# Mutations in a minibinder designed against a Flavobacterium DUF4878 protein

The target was a DUF4878 domain-containing protein from Flavobacterium.

Target sequence: MKKNYILILVFFILTLNSCSNSPQIKAESAVKDYLQENLNNPDSYCPISFSKVKTFSSGTNTSYSITHVYSLLNSDKDRVKMTVSFLLNTDFTLQEVELITINGDYGLM

Starting binder sequence: MRFFLKGENVRIKILFLKKQPSPQELIKLYKKFAKEAEEEGATGNSGLRLDLGKKDKKGNPLYEVRFAWEVN

Predicted complex (target, then binder):
Amino acid sequence: MKKNYILILVFFILTLNSCSNSPQIKAESAVKDYLQENLNNPDSYCPISFSKVKTFSSGTNTSYSITHVYSLLNSDKDRVKMTVSFLLNTDFTLQEVELITINGDYGLM
Amino acid sequence: MRFFLKGENVRIKILFLKKQPSPQELIKLYKKFAKEAEEEGATGNSGLRLDLGKKDKKGNPLYEVRFAWEVN
């Protein structure tokens, strides 16, 4: 590889996504990319599990849903365990994020 | 200002943002809205959703946060 390390890293990530055609791998990668790109402290992100991807079709459009369990440091520097559902467009861009639980808590905290 | 859709036992608060909130900001919004809902008489479950697919009238991204909660 003759490119700088930043270009090699980005290319490697994109190549992994491109080498997999399964909706499961693409959905997992999209969620991880979202979290890495949008967390204030991405080094605190620890993936725990992914659900099986669910596929929904309406006309010519396909949507994907996947639930991810992970931990991160919140703004108070406490580690919290998140269960979050992600809805993805046909091209695996994010459409919706739904917080299900924080540290297993659901509903009014 | 938002129009709050009122169901029989469900209230909804909607917030539109021009900048995409981080996952940590979503946690903060959830806690803030959950506390506000408790003060308004919430008696059950609540939930927060971020919609990433909306646009304003000029075609710029518009990030919609919906918080819904149950009341008696």

All structures and effects on binding were computed, not measured, and reflect how a structure prediction model judged each interface.

(1) With P21E, the modelled interface deteriorated sharply. The binder's Pro21, in the loop before helix 1, had only grazed target Tyr34, yet the mutant could not be placed reliably on the target. So faint a contact does not explain the loss, although proline's rigidity may have helped position the helix.

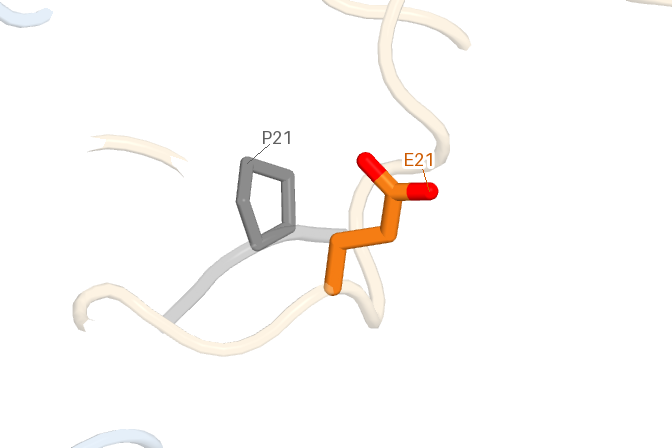
P21E overlaid on the earlier design's pose, with the old side chain gray and the new one orange; target residues, blue in the close-ups, are too distant to appear here. These views use one predicted model apiece and draw its polar contacts as dashes; a bond that most other predictions lack is treated as absent in the text.

(2) I27M+T43I+N45S also brought a large deterioration. In helix 1, Met27 lay against target Met82 and Ile102, as isoleucine had. In a binder loop, Ile43 lost threonine's slight contact with target Leu108, and Ser45 lost asparagine's packing against target Tyr106. Binder Leu52 also stopped packing against target Gln95. No single mutation could be blamed.

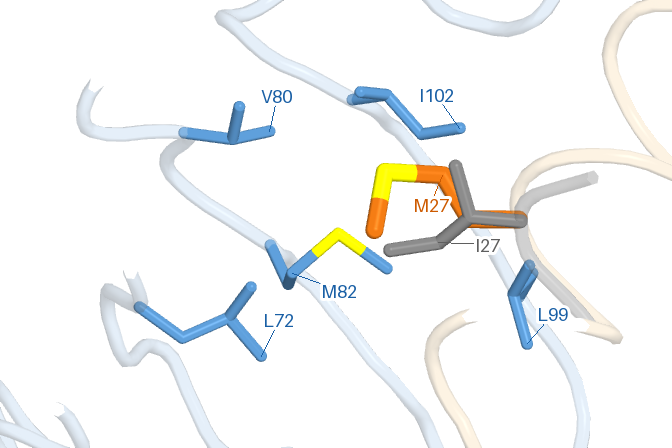
I27M among target Leu72, Val80, Met82, Leu99 and Ile102.

(3) L52N made the modelled interface much worse. Leu52, in binder strand 3, had packed against target Leu94 and Gln95 and formed a backbone hydrogen bond with Gln95. The mutant had no dependable pose. Since asparagine can make the same backbone bond, the loss of leucine's nonpolar surface was the likelier cause.

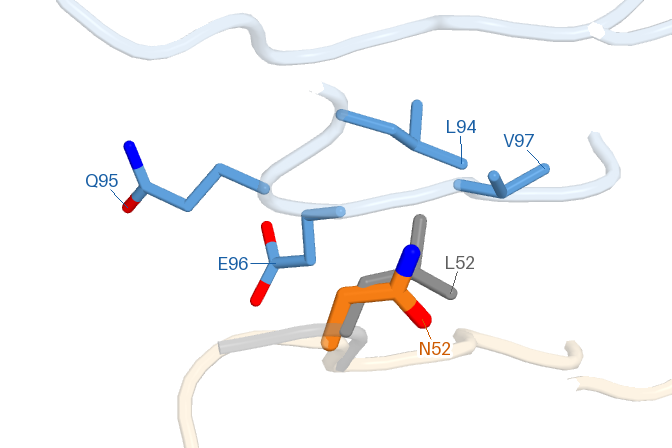
L52N beside target Leu94, Gln95, Glu96 and Val97.

(4) A steep deterioration followed R49Q+L50Y+R66K, leaving the binder's placement uncertain. In strand 3, Arg49 had rested against target Glu96 and Glu98, forming a salt bridge with the latter, while Leu50 had packed against target Val97 and paired with its backbone. Arg66, in binder strand 4, had made no lasting contact. Removing the charge at 49 or adding bulk at 50 could each have contributed.

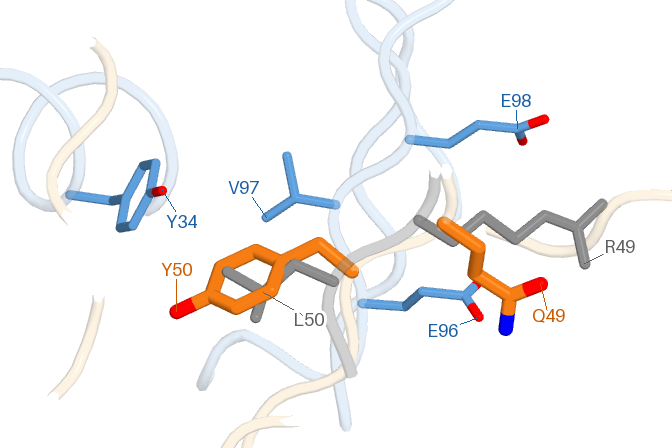
R49Q+L50Y overlaid on the earlier pose, near target Tyr34, Glu96, Val97 and Glu98.

(5) Under Y30Q+A42F+L48I, the modelled interface deteriorated greatly. Tyr30, in helix 1, had packed against target Leu99 and Ile102 and hydrogen-bonded to the backbone of Gly107; glutamine kept only the Leu99 contact. In the binder loop, Phe42 lost alanine's contact with target Leu108. Ile48, in strand 3, retained the backbone bond to target Leu99 and added packing there, which evidently did not offset the other changes.

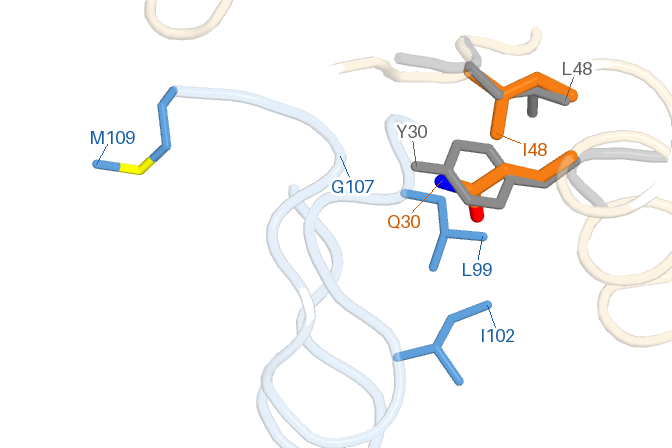
Y30Q+L48I with target Leu99, Ile102, Gly107 and Met109.

(6) Q24M caused a severe deterioration, with no trustworthy pose. Gln24, early in helix 1, had lain against target Leu39 and Asn40, hydrogen-bonding to the Asn40 backbone and to Asn41. Methionine is similar in length but lacks the amide, suggesting that this target loop needed a hydrogen-bonding partner.

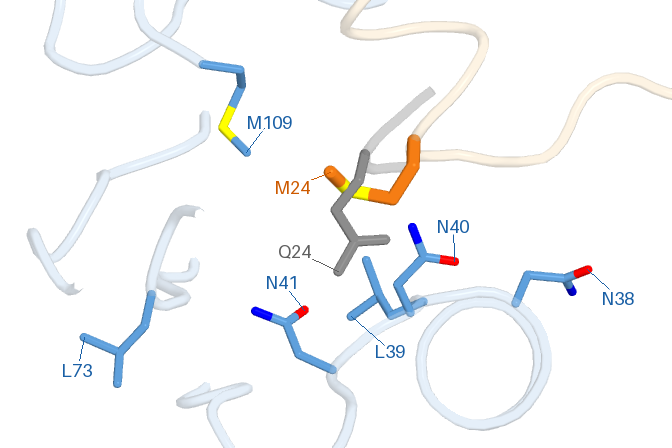
Q24M near target Asn38, Leu39, Asn40, Asn41 and Leu73.

(7) With S46A, the modelled interface improved, and the mutant became the baseline. Position 46, in binder strand 3, only brushed target Gly107 and Leu108 both before and after, so the contacts did not explain the gain. A methyl group may have suited this fairly nonpolar setting better than a hydroxyl.

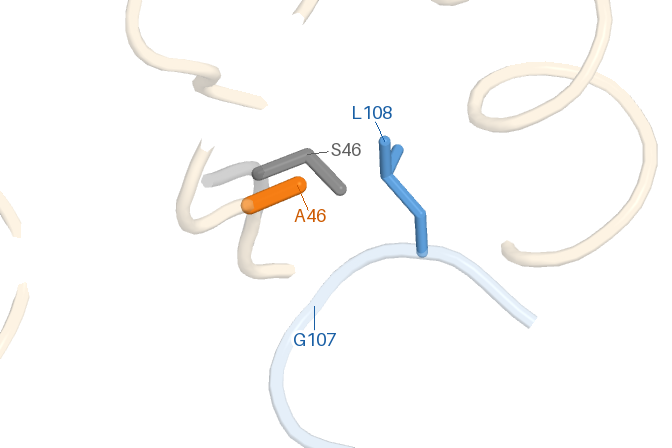
S46A beside target Gly107 and Leu108.

(8) A46G+L48I+R49I, all in strand 3, made the modelled interface deteriorate. Gly46 lost alanine's light contacts, while Ile48 again added packing against target Leu99. Ile49 still lay against target Glu96 and Glu98 but could not keep the salt bridge that arginine made with Glu96 in this baseline. Binder Arg66 took over that bridge, and binder Gln20 gained a hydrogen bond to target Asn38. However, binder Pro23, Leu50 and Leu52 lost packing against target Tyr34, Val97 and Gln95, respectively, which may have outweighed the gains.

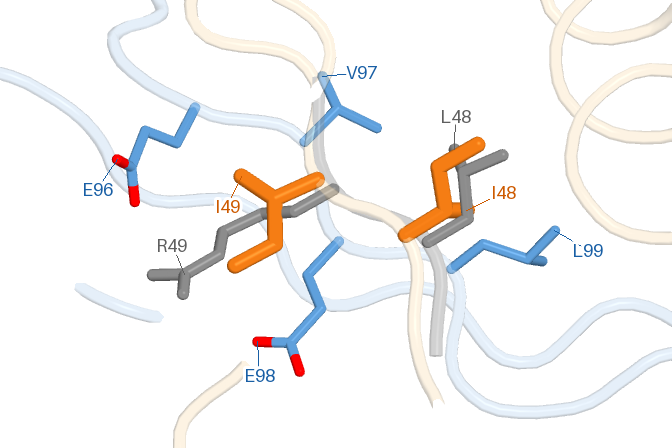
R49I+L48I along target Glu96, Val97, Glu98 and Leu99.

(9) The modelled interface deteriorated sharply with L52W. Tryptophan preserved leucine's contacts with target Leu94 and Gln95, including the backbone bond, and also reached Tyr34, Glu96 and Val97. Meanwhile, binder Leu50 lost its packing against Val97, perhaps crowded out by the large ring. Together with L52N, this suggested that position 52 needed a nonpolar side chain of moderate size.

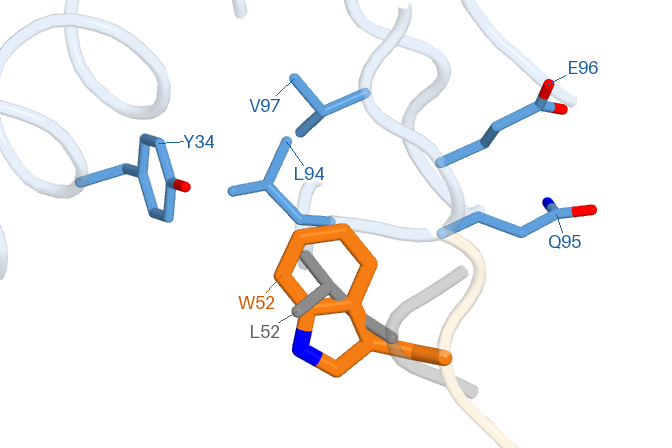
L52W with target Tyr34, Leu94, Gln95, Glu96 and Val97.

(10) S22V+A34E+L48E left the modelled interface far poorer and the pose unresolved. Binder Ser22, just before helix 1, had been in slight contact with target Asn38 and Asn40, and binder Ala34, within the helix, with target Leu108. Binder Leu48 had paired with the backbone of target Leu99. Placing charges near these leucines was plausibly costly, though the mutations were not separated.

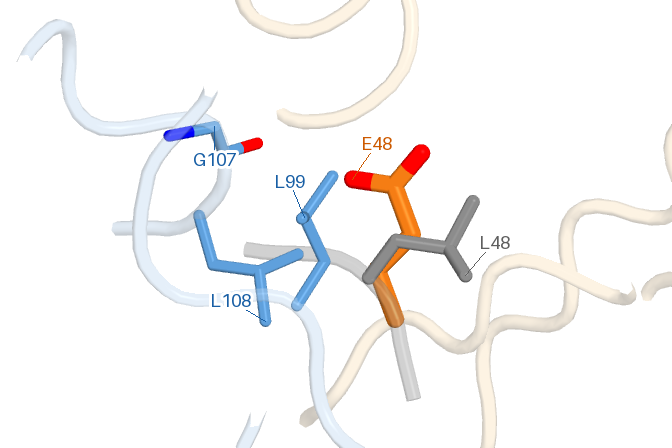
L48E near target Leu99, Gly107 and Leu108.

(11) R2E left the modelled interface essentially unchanged, and the baseline was retained. Arg2, at the binder's N-terminus, had only skimmed target Glu98, and glutamate made no persistent contact. Tolerance of a charge reversal suggested that this position contributed little.

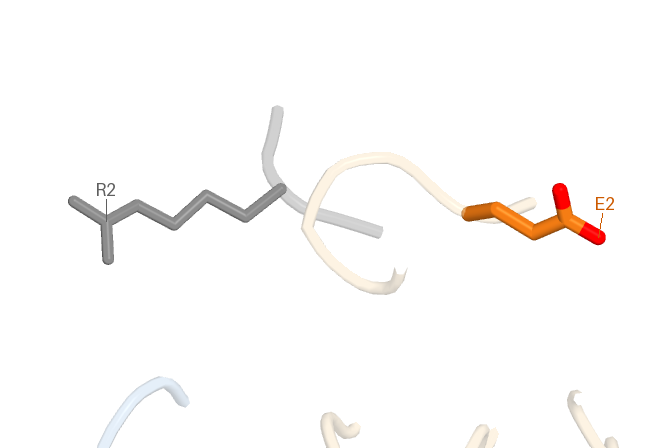
R2E with the old binder overlaid on the new pose and no target residue near enough to be drawn.

(12) I27R produced a large deterioration. Binder Ile27 had packed against target Met82 and Ile102, whereas arginine kept only the Met82 contact. A long, charged side chain was probably a poor match for this hydrophobic patch.

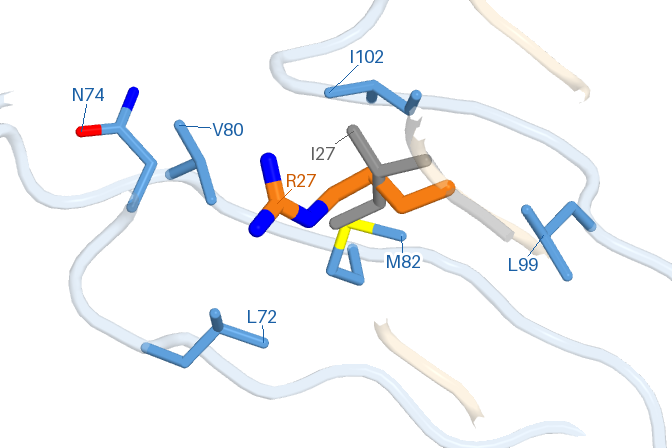
I27R among target Leu72, Asn74, Val80, Met82, Leu99 and Ile102.

(13) With Q20L+Q24M+L52Y, the modelled interface deteriorated heavily and no reliable pose emerged. Gln20, in a binder loop, had been only marginally in contact with target Tyr34 and Asn38. Q24M, which removed the hydrogen bonds to target Asn40 and Asn41, had already been very damaging alone and could have sufficed. The cost of tyrosine beside target Leu94 and Gln95 therefore remained unknown.

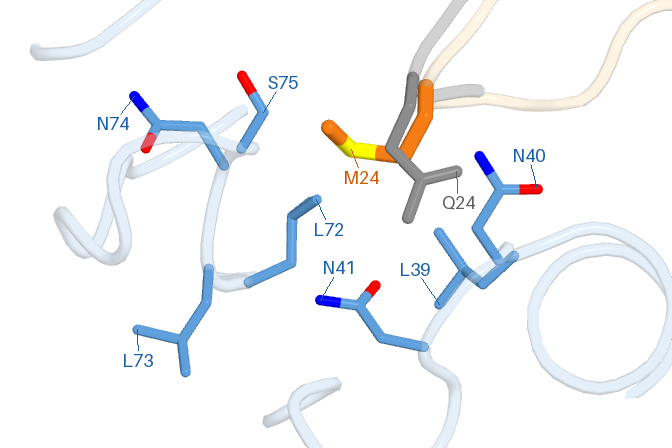
Q24M with target Leu39, Asn40, Asn41, Leu72, Leu73, Asn74 and Ser75.

(14) M1V+F3R+L50F led to a deterioration of the modelled interface. Binder Val1 grazed target Glu98 as methionine had, and position 3, in strand 1, had no stable target contact with either side chain. Phe50 kept the backbone bond to target Val97 but lost leucine's packing against it. The ring may have fitted poorly, although an effect of Arg3 on the binder's fold could not be excluded.

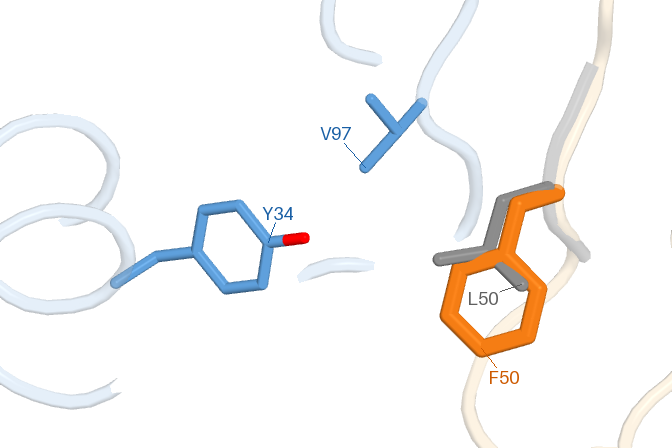
L50F beside target Tyr34 and Val97.

(15) R2A+F3A+Y30F resulted in a major deterioration, with no credible placement of the binder. Binder Arg2 and Phe3 had made little or no target contact. Tyr30 had packed against target Leu99, Ile102 and Gly107, and phenylalanine lacks the hydroxyl needed for its hydrogen bond to the Gly107 backbone. That loss was a plausible cause, but shortening Phe3 might also have loosened the fold.

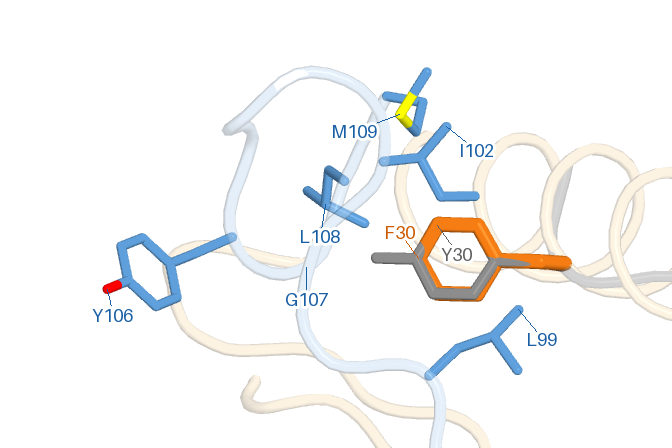
Y30F overlaid on the earlier pose, near target Leu99, Ile102, Tyr106, Gly107, Leu108 and Met109.

(16) With R2H+Q24E+D51M, the modelled interface improved, and all three mutations entered the baseline. His2 lost arginine's faint contact with target Glu98. Glu24 kept glutamine's packing against target Leu39 and Asn40 and hydrogen-bonded to the backbones of both Asn40 and Asn41, as suits a carboxylate facing backbone NH groups. In strand 3, Asp51 had only grazed target Gln95, whereas Met51 packed against target Glu96, possibly also relieving charge repulsion. Binder Ser22 gained a hydrogen bond to target Asn40, and binder Leu48 gained packing against target Leu99. The credit could not be assigned to one mutation.

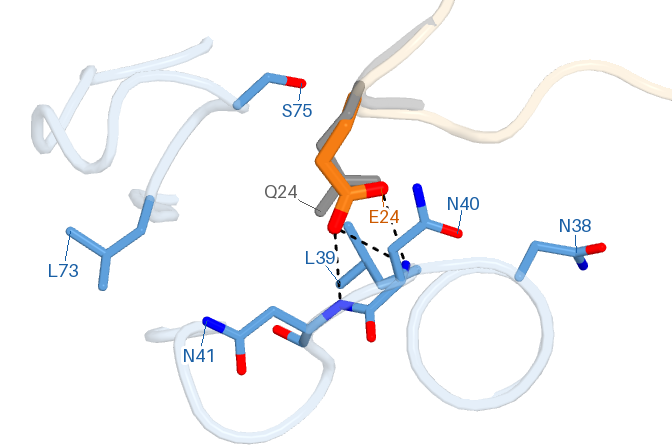
Q24E near target Asn38, Leu39, Asn40, Asn41, Leu73 and Ser75.

(17) S22A+E24D+L26S caused the modelled interface to deteriorate greatly. Ala22 lost serine's hydrogen bond to target Asn40. Asp24 packed against target Leu39, Asn40 and Leu72 but lacked glutamate's backbone bonds, perhaps being too short. Ser26, in helix 1, only brushed target Leu99, against which leucine had packed. Binder Gln20, Glu25 and Lys28 formed new hydrogen bonds to target Tyr34, Asn40 and Ser75, respectively, but strand 3 lost packing against target Gln95, Glu96 and Val97, suggesting that the binder had shifted.

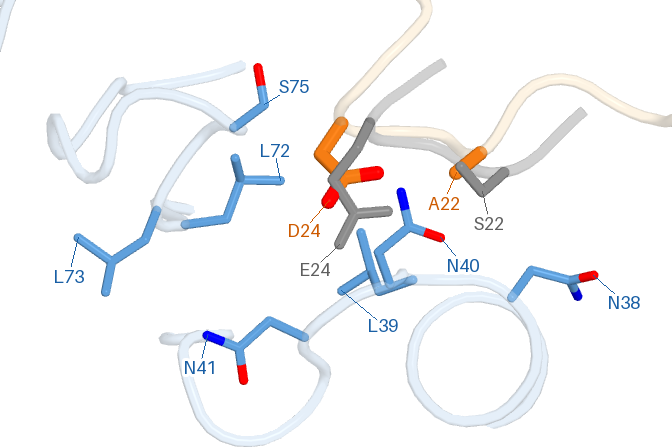
E24D+S22A with target Asn38, Leu39, Asn40, Asn41, Leu72, Leu73 and Ser75.

(18) A37G+A42V+L50M had no appreciable effect on the modelled interface, so the baseline stood. Gly37 in helix 1 and Val42 in the following loop both lost contact with target Leu108, suggesting that these contacts were dispensable. Met50 preserved both the backbone bond and the packing with target Val97, consistent with a flexible nonpolar chain standing in for leucine.

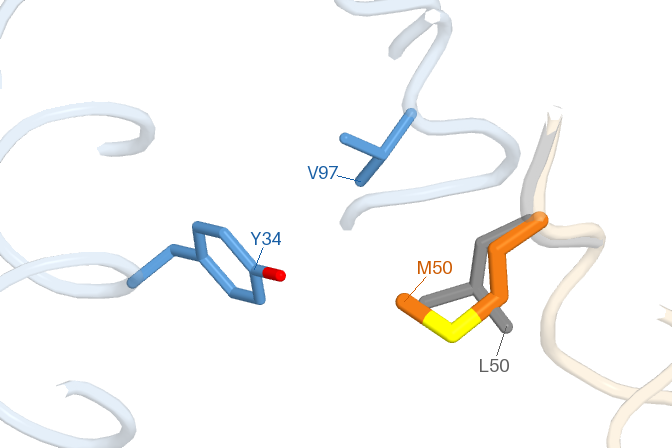
L50M beside target Tyr34 and Val97.

The best design was mutant 16, which carried R2H+Q24E+S46A+D51M relative to the start. Its interface was predicted with confidence and was greatly improved over that of the starting binder.

Final binder sequence: MHFFLKGENVRIKILFLKKQPSPEELIKLYKKFAKEAEEEGATGNAGLRLMLGKKDKKGNPLYEVRFAWEVN

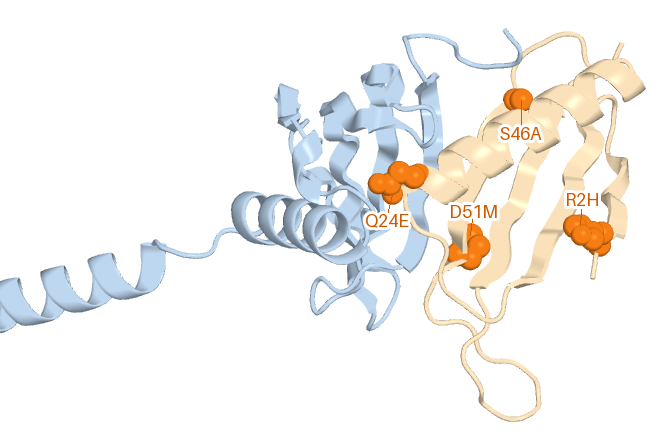
The final complex, with the target pale blue, the binder pale orange and the side chains that differ from the start shown as orange spheres.

The predictions favored a binder that met this target with both a strand and a helix. Binder Leu48, Leu50 and Leu52 paired through their backbones with target Leu99, Val97 and Gln95 and added nonpolar packing. Leucine was preferred at 52, and leucine or methionine served at 50. Binder Arg49 formed salt bridges with target Glu96 and Glu98, and Met51 lay against Glu96. Alanine was favored over serine at 46, where the final design made a backbone hydrogen bond with target Tyr106.

On the helix, the favored arrangement set Pro23 against target Tyr34, Leu35, Asn38 and Leu39, Leu26 against target Leu99, and Ile27 against target Met82 and Ile102. Binder Tyr30 combined packing on target Ile102 with a hydrogen bond to the Gly107 backbone. The target's Asn40–Asn41 loop was best met by glutamate or glutamine at 24, supported by Ser22, while binder position 2 was permissive.

The predictions disfavored glutamate in place of Pro21, methionine at 24, arginine at 27, and asparagine or tryptophan at 52. Less certainly, because these changes came only in combinations, they also argued against aspartate at 24, aromatic rings at 50, and replacing Tyr30, Leu48 or Arg49.